# A nanobody against a Neisseria DUF5071 domain-containing protein

The binder covers a largely helical surface of a DUF5071 domain-containing protein from Neisseria, where aromatic and aliphatic side chains lie alongside charged ones. All structures here are modelled, so read every effect on binding as a prediction rather than a measurement.

Target sequence: MFKDELNEFIRLISDPESELDEWYLSDFKDEHIWKMQSYEAFSCLREAVPYLFAYPRYGYELLEIISALKETSDTTELFYEPGIVPLLIDLYKEDSYLINMVKRIFNCRYGKLSLSG

Starting nanobody (VHH, 124 residues): QVQLQESGGGLVQPGSSLRLSCAASGFTSDDYLDHWVRQAPGKGPEWVSSIWNSGGLTNYATSVKGRFSISRDNPSKTLYLQMNSLRPEDSAVYYCARMEMTPSSWSPSDGYYRGQGTQVTVSS

Computed backbone of the complex, before any changes:
């Protein structure tokens, strides 16, 4: 199950005893994502989104994983509830790099879309 | 069907405490993340805190860390936000929200639920 692999990945990167090399993220993508069928990647994409709010300190890794899943899914379908996009912008407001990743992945125009109602 | 119902808001003075509750009903998934969001007039929504359904992992926005505490009581299916040392800038409508890891339908936006909100006003 992809969820089990993602949970193990989070455990490894959060453990100070882990000896991760510079390839840890690309290795995860190679082993678990690039080989997926399109429909499988879409399912995993939907499953991964809540992790952004569960593990805000690993936003870079998780957004890279979500980006890879989105690419592999080759989807134009909505994989998230649109109301979460302003929350993600707020969550990562101190990091312009992560905000730009959110905008690319979630195809949003923060400020153009009214948050009222 | 599914429902999240917030309660416990009110008008209080700075320095006061409030406890918000969020009662969940009609949900069948056992794999989800709950969180509190707040929105003040004229501002965008602000994520406040999150907790897994297991109750183990909690996270807080820096603006509330040390003052707010998220918890859940699984037998009563209730999520809580204990708010201490309240400040005027904490004034907002507070919403509880649930993100299901495995949505019950194929709809792309299914699996995210938010209640109607409860007003908290901290008057200086």
């Amino acid at each position: 199950m992809f969820k089990d692999e993602l949970n193990e990945f989070i455990r490894l990167i959060s453990d100070p005893e882990s000896e991760l090399d510079e390839w840890y993220l690309s290795d995860f993508k190679d082993e678990h994502i690039w080989k997926m069928q399109s429909y499988e990647a879409f399912s995993c994409l939907r499953e991964a989104v809540p992790y952004l709010f569960a593990y805000p300190r690993y936003g870079y890794e998780l957004l890279e994983i979500i980006s890879a899943l989105k690419e592999t899914s080759d989807t134009t379908e909505l994989f998230y509830e649109p109301g979460i996009v302003p929350l993600l912008i707020d969550l990562y407001k101190e990091d312009s790099y992560l905000i730009n990743m959110v905008k690319r992945i979630f195809n949003c125009r923060y400020g153009k879309l009214s948050l009222s109602g | 069907q599914v429902q999240l119902q917030e309660s416990g808001g009110g008008l209080v003075q700075p320095g006061s405490s409030l406890r918000l509750s969020c009662a969940a009903s009609g949900f069948t998934s056992d794999d989800y993340l709950d969180h509190w969001v707040r929105q003040a007039p004229g501002k965008g929504p602000e994520w406040v805190s999150s907790i897994w359904n297991s109750g183990g992992l909690t996270n807080y926005a820096t603006s509330v860390k040390g003052r707010f505490s998220i918890s859940r009581d699984n037998p009563s299916k209730t999520l809580y936000l204990q708010m201490n040392s309240l400040r005027p800038e904490d004034s907002a409508v507070y919403y509880c929200a649930r993100m299901e890891m495995t949505p019950s339908s194929w709809s792309p936006s299914d699996g995210y639920y938010r209640g109607q909100g409860t007003q908290v006003t901290v008057s200086s």

Residues are numbered sequentially along each chain, not by an antibody scheme. Each trial makes one substitution in the parent, meaning the best design so far.

## Contacts across the three CDRs

Binder W106, in CDR3, shares a backbone hydrogen bond with target R46. What happens to binding if we go with W106S?

Very little: predicted binding is roughly unchanged, and the parent stays. Serine only grazes target R46, which suggests that neither the large ring nor that bond is essential here.

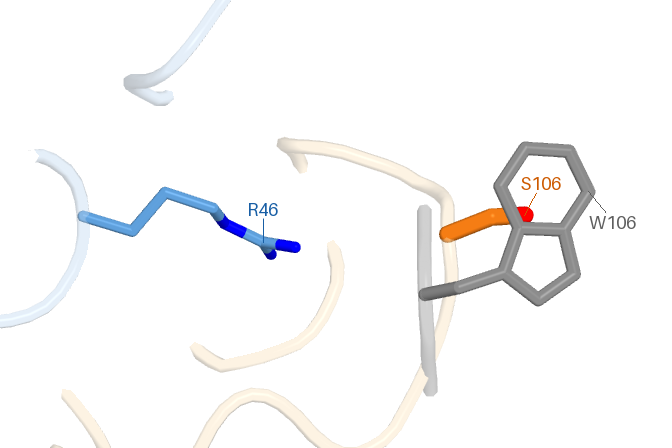
W106S beside target R46, with the old side chain gray, the new one orange and the target blue. Only one of the repeated predictions is pictured each time, with dashes for its possible hydrogen bonds; the discussion ignores those that don't recur across predictions.

Binder L33, in CDR1, rests against target F53 and A54. How is L33V expected to compare with the parent?

Binding is likely impaired, so leucine is kept. The variant cannot be placed reliably on the target. Valine is one carbon shorter and may fail to reach this hydrophobic patch.

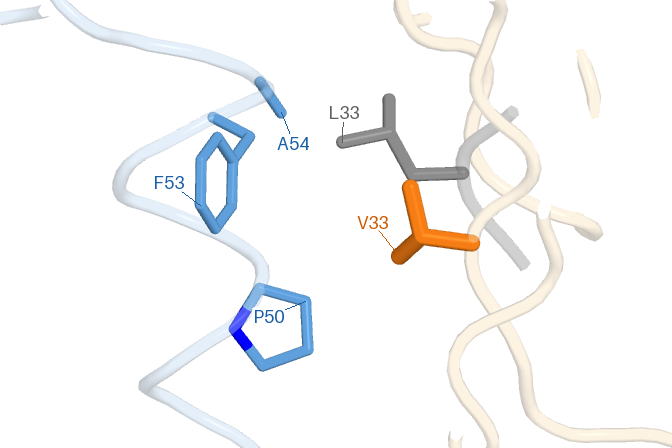
L33V with target P50, F53 and A54.

Binder W52, in CDR2, lies against target A54 and Y55 and hydrogen-bonds to the latter. How does W52F affect the thermodynamic favourability of binding?

It is predicted to be essentially unaffected, and tryptophan stays. Phenylalanine touches both residues without the hydrogen bond, and binder W106 loses its backbone bond to target R46. Nonpolar contact seems to be the main job of position 52.

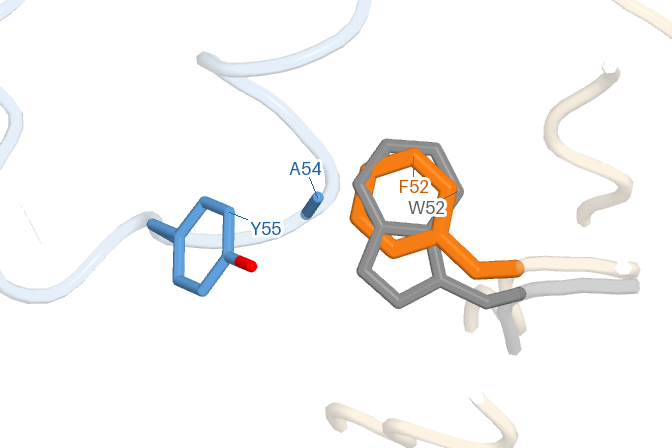
W52F with target A54 and Y55.

Binder L57, also in CDR2, leans on target Y55. What does L57V mean for target engagement?

Engagement is predicted to be stronger, and L57V joins the parent. Valine makes no consistent target contact in this model, so the contacts do not explain the gain.

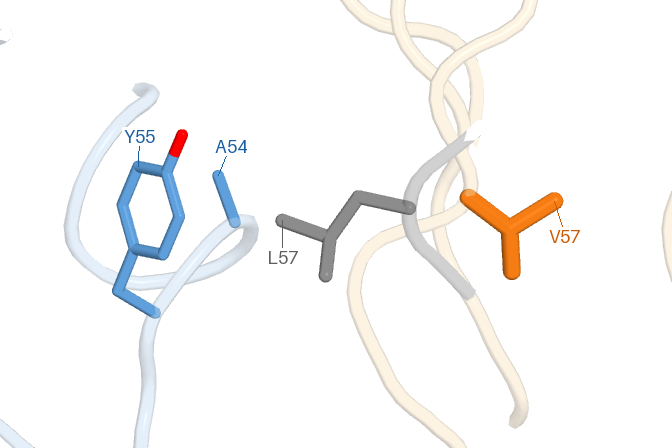
L57V near target A54 and Y55.

## Packing and polar contacts in CDR2 and CDR3

Binder Y112, in CDR3, sits against target E81 and I84. Is Y112R predicted to strengthen or weaken binding?

It is predicted to weaken it greatly, and tyrosine stays. No dependable bound arrangement emerges. Arginine could in principle pair with target E81, but a flexible, charged chain probably replaces the ring poorly against target I84.

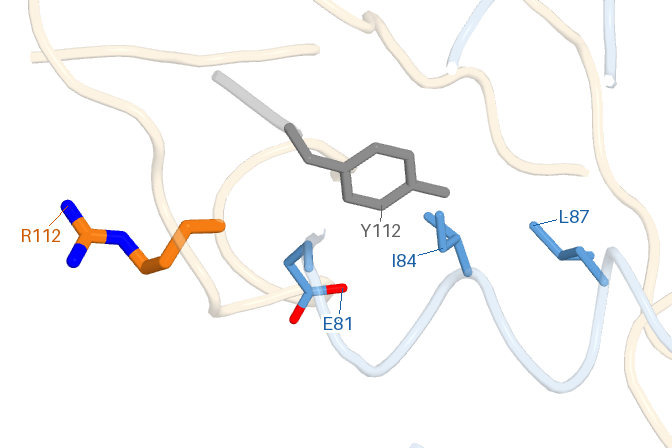
Y112R laid onto the parent's pose, with target E81, I84 and L87.

In this parent, binder W52 touches target Y51, A54 and Y55, still hydrogen-bonding to Y55. What happens to binding with W52Y?

Predicted binding gets much weaker, and the substitution is dropped. The variant's placement on the target is uncertain. Since phenylalanine is tolerated in the earlier parent, the likely trouble is tyrosine's hydroxyl, which may lack room or a polar partner.

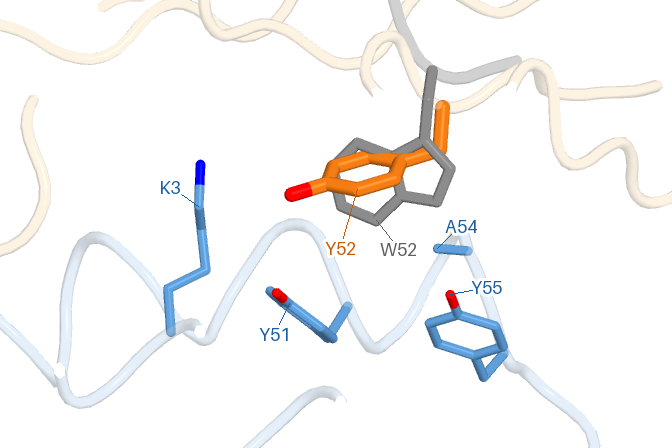
W52Y laid onto the parent's pose, with target K3, Y51, A54 and Y55.

Binder S50, in CDR2, hydrogen-bonds to the backbone of target F53. What is the expected outcome of S50Y relative to the parent?

Binding is expected to be severely impaired, so serine remains. The model finds no convincing way to seat the variant. A serine this close to the target backbone probably leaves too little space for an aromatic ring.

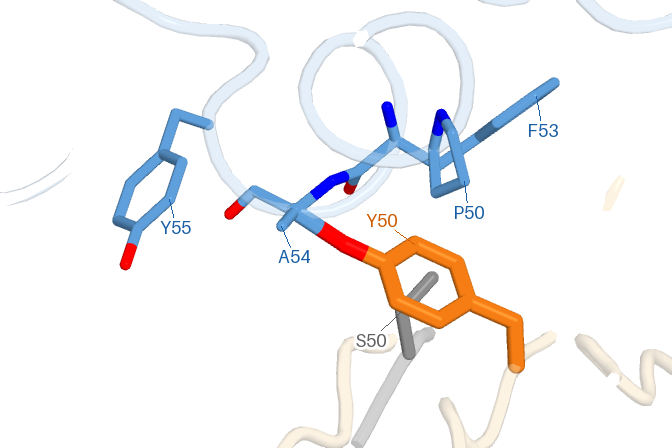
S50Y with target P50, F53, A54 and Y55.

Binder P103, in CDR3, presses against target R46. How is the favourability of binding affected by P103E?

It goes down in the prediction, and proline stays. The glutamate lies near target E47, another negative charge, and a contact between binder W106 and target F42 is lost. Repulsion is a plausible cause, perhaps compounded by losing proline's rigidity.

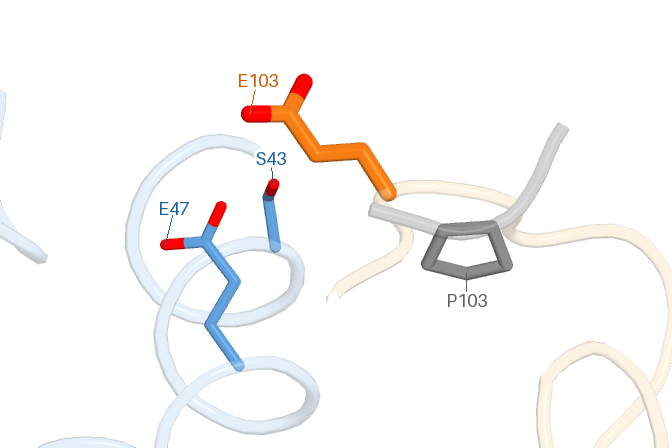
P103E with target S43 and E47, the parent laid onto the variant's pose.

Binder G55, in CDR2, has no lasting contact with the target. What consequence does G55N have for engagement?

Much stronger engagement is predicted, and G55N is carried forward with L57V. The asparagine hydrogen-bonds to target Y55. Elsewhere, target K3 gains a backbone hydrogen bond with binder M101 and a hydrogen bond with binder T102, while binder P103 meets target E47. In exchange, binder W52 loses its bond to target Y55, and binder L33 and M101 part from target P50 and E47, respectively. The gain may reflect this wider resettling as much as the asparagine's own bond.

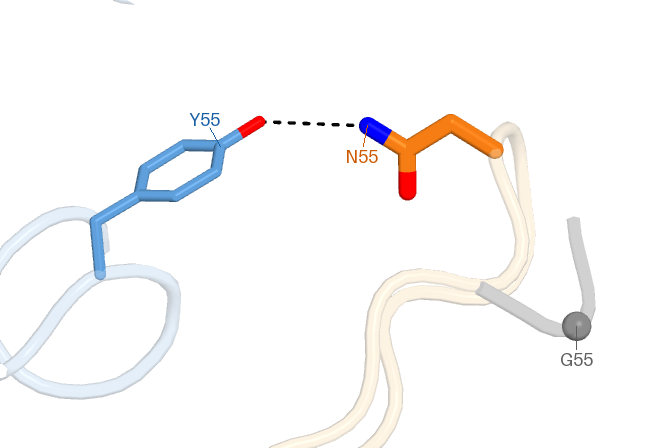
G55N with target Y55, the parent laid onto the variant's pose.

Binder S107, in CDR3, shares a backbone hydrogen bond with target R46. Should we expect S107D to strengthen or weaken binding?

Neither: predicted binding stays about the same, and serine is retained. Aspartate finds no stable partner on the target, not even the positively charged R46. The lost bond apparently contributes little by itself.

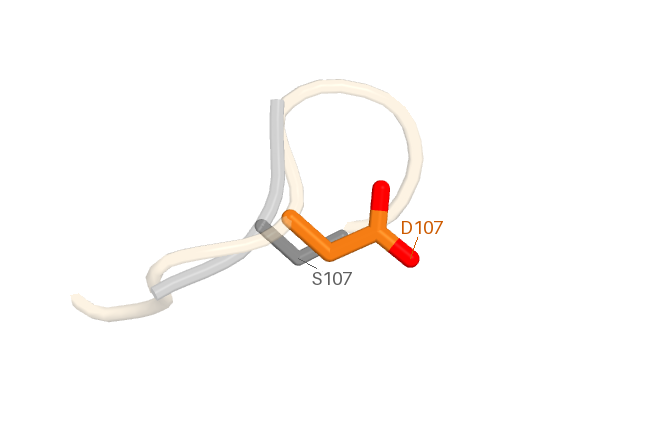
S107D, with no target residue close enough to be drawn.

## The aromatic side chains of CDR2 and CDR3

Binder Y112 still lies against target E81 and I84. What happens if we go with Y112K?

Modelled binding gets weaker, so the parent is unchanged. Lysine keeps no hold on the target, and binder S107 loses its backbone bond to target R46. As with arginine, a positive charge seems unable to make up for the ring's packing.

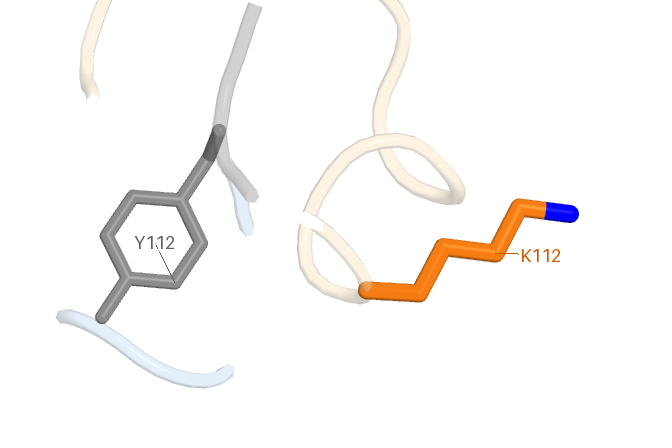
Y112K, the parent laid onto the variant's pose, with no target residue near enough to show.

Binder W52 now rests on target Y51 and Y55. How is W52L expected to fare against the parent?

Binding is likely comparable, and tryptophan stays. Leucine contacts target A54 and Y55, while binder P103 loses touch with target E47. Together with W52F, this suggests that the position needs a sizeable hydrophobic side chain, though not necessarily an aromatic one.

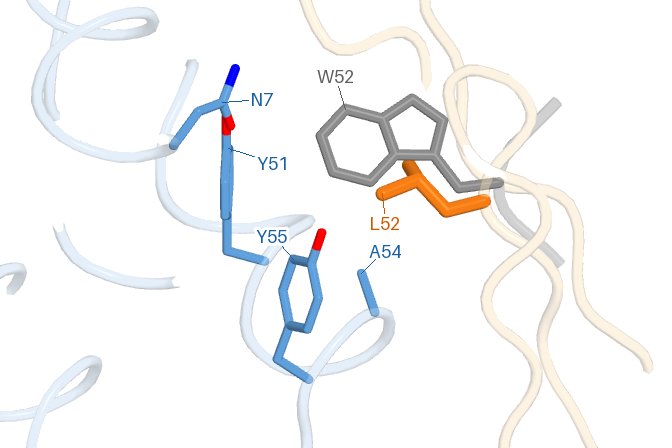
W52L with target N7, Y51, A54 and Y55.

With binder Y112 against target E81 and I84, how does removing its hydroxyl through Y112F affect the favourability of binding?

It is computed to be about the same, and tyrosine is kept. Phenylalanine preserves both contacts, although the backbone bond between binder S107 and target R46 goes. The ring appears to matter more than the hydroxyl.

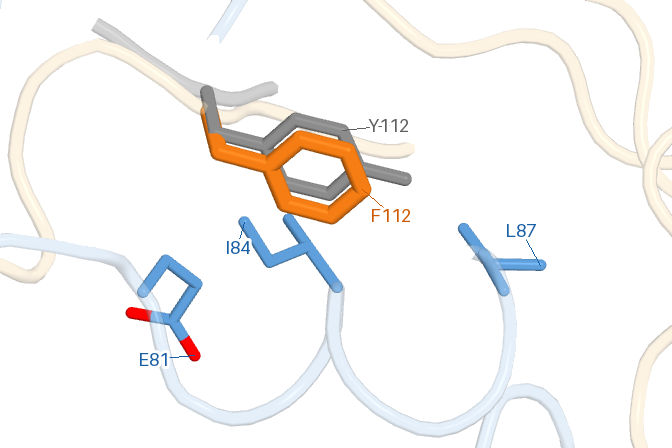
Y112F with target E81, I84 and L87.

In the G55N/L57V parent, binder W106 only brushes target R46. What does W106S do to engagement in this setting?

Stronger engagement is predicted, and W106S enters the parent. Serine sits against target F42, binder M99 gains contact with target V49 and Y80, and binder P108 gains a backbone hydrogen bond to target R46. Binder P103 gives up its contact with target E47. The smaller residue may let CDR3 settle more closely. The same substitution is neutral in the starting design, so its benefit seems to depend on G55N, L57V or both.

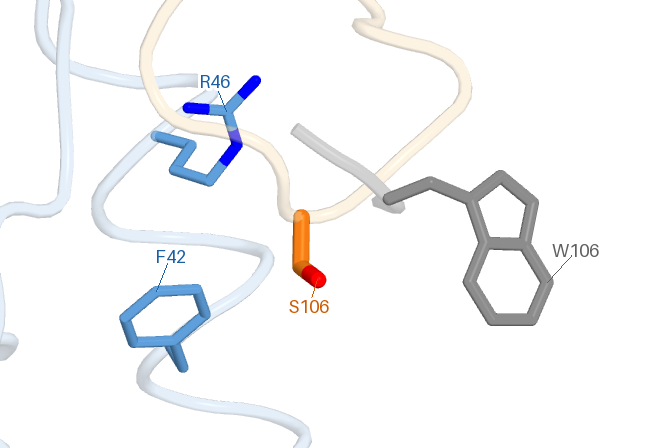
W106S with target F42 and R46.

Binder Y112 now touches target Y80 as well as E81 and I84. Is Y112W predicted to strengthen or weaken binding?

It is predicted to weaken it, and tyrosine remains. Tryptophan keeps target E81 and I84 but trades Y80 for L87. Binder M99 shifts from target V49 and Y80 to I84, and binder S106 leaves target F42. The larger ring probably disturbs the fit of the surrounding loop.

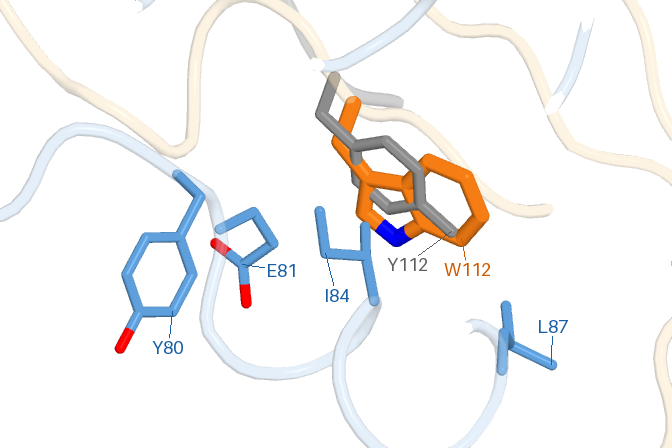
Y112W with target Y80, E81, I84 and L87.

## The whole interface

The best design in the series is G55N/L57V/W106S, which is predicted to bind far better than the starting design and has a confidently modelled interface.

Its sequence: QVQLQESGGGLVQPGSSLRLSCAASGFTSDDYLDHWVRQAPGKGPEWVSSIWNSNGVTNYATSVKGRFSISRDNPSKTLYLQMNSLRPEDSAVYYCARMEMTPSSSSPSDGYYRGQGTQVTVSS

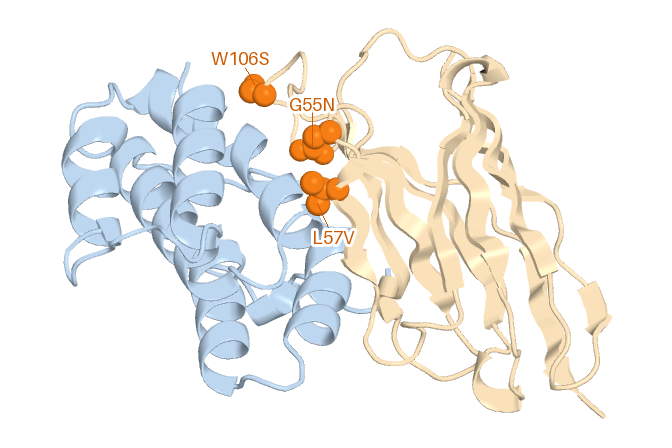
The whole complex, with the target pale blue, the binder pale orange and the side chains of G55N/L57V/W106S as orange spheres.

The predictions favour a binder that covers the target's hydrophobic patches with well-sized nonpolar side chains. Binder L33, H35, W47 and M99 gather around target F53, while binder framework residues V37 and P45 cover target L87. Of these, only position 33 is varied, and it prefers leucine to valine. Polar contacts complete the interface: target K3 forms a salt bridge with binder D31 and hydrogen bonds with binder M101 and T102, and target R46 bonds to the CDR3 backbone.

In the binder's CDR2, the predictions favour a small serine at 50, tryptophan, phenylalanine or leucine at 52, asparagine at 55 and valine at 57. The reasons at 55 and 57 remain tentative, since in the best design's model binder V57 touches target Y55, whereas binder N55 no longer shows its hydrogen bond. In CDR3, they favour proline at 103, serine at 106 once the CDR2 substitutions are present, and tyrosine or phenylalanine at 112.

They argue against shortening binder L33, placing tyrosine at binder position 50 or 52, bringing a negative charge close to target E47, and replacing binder Y112 with a positive side chain or a larger ring.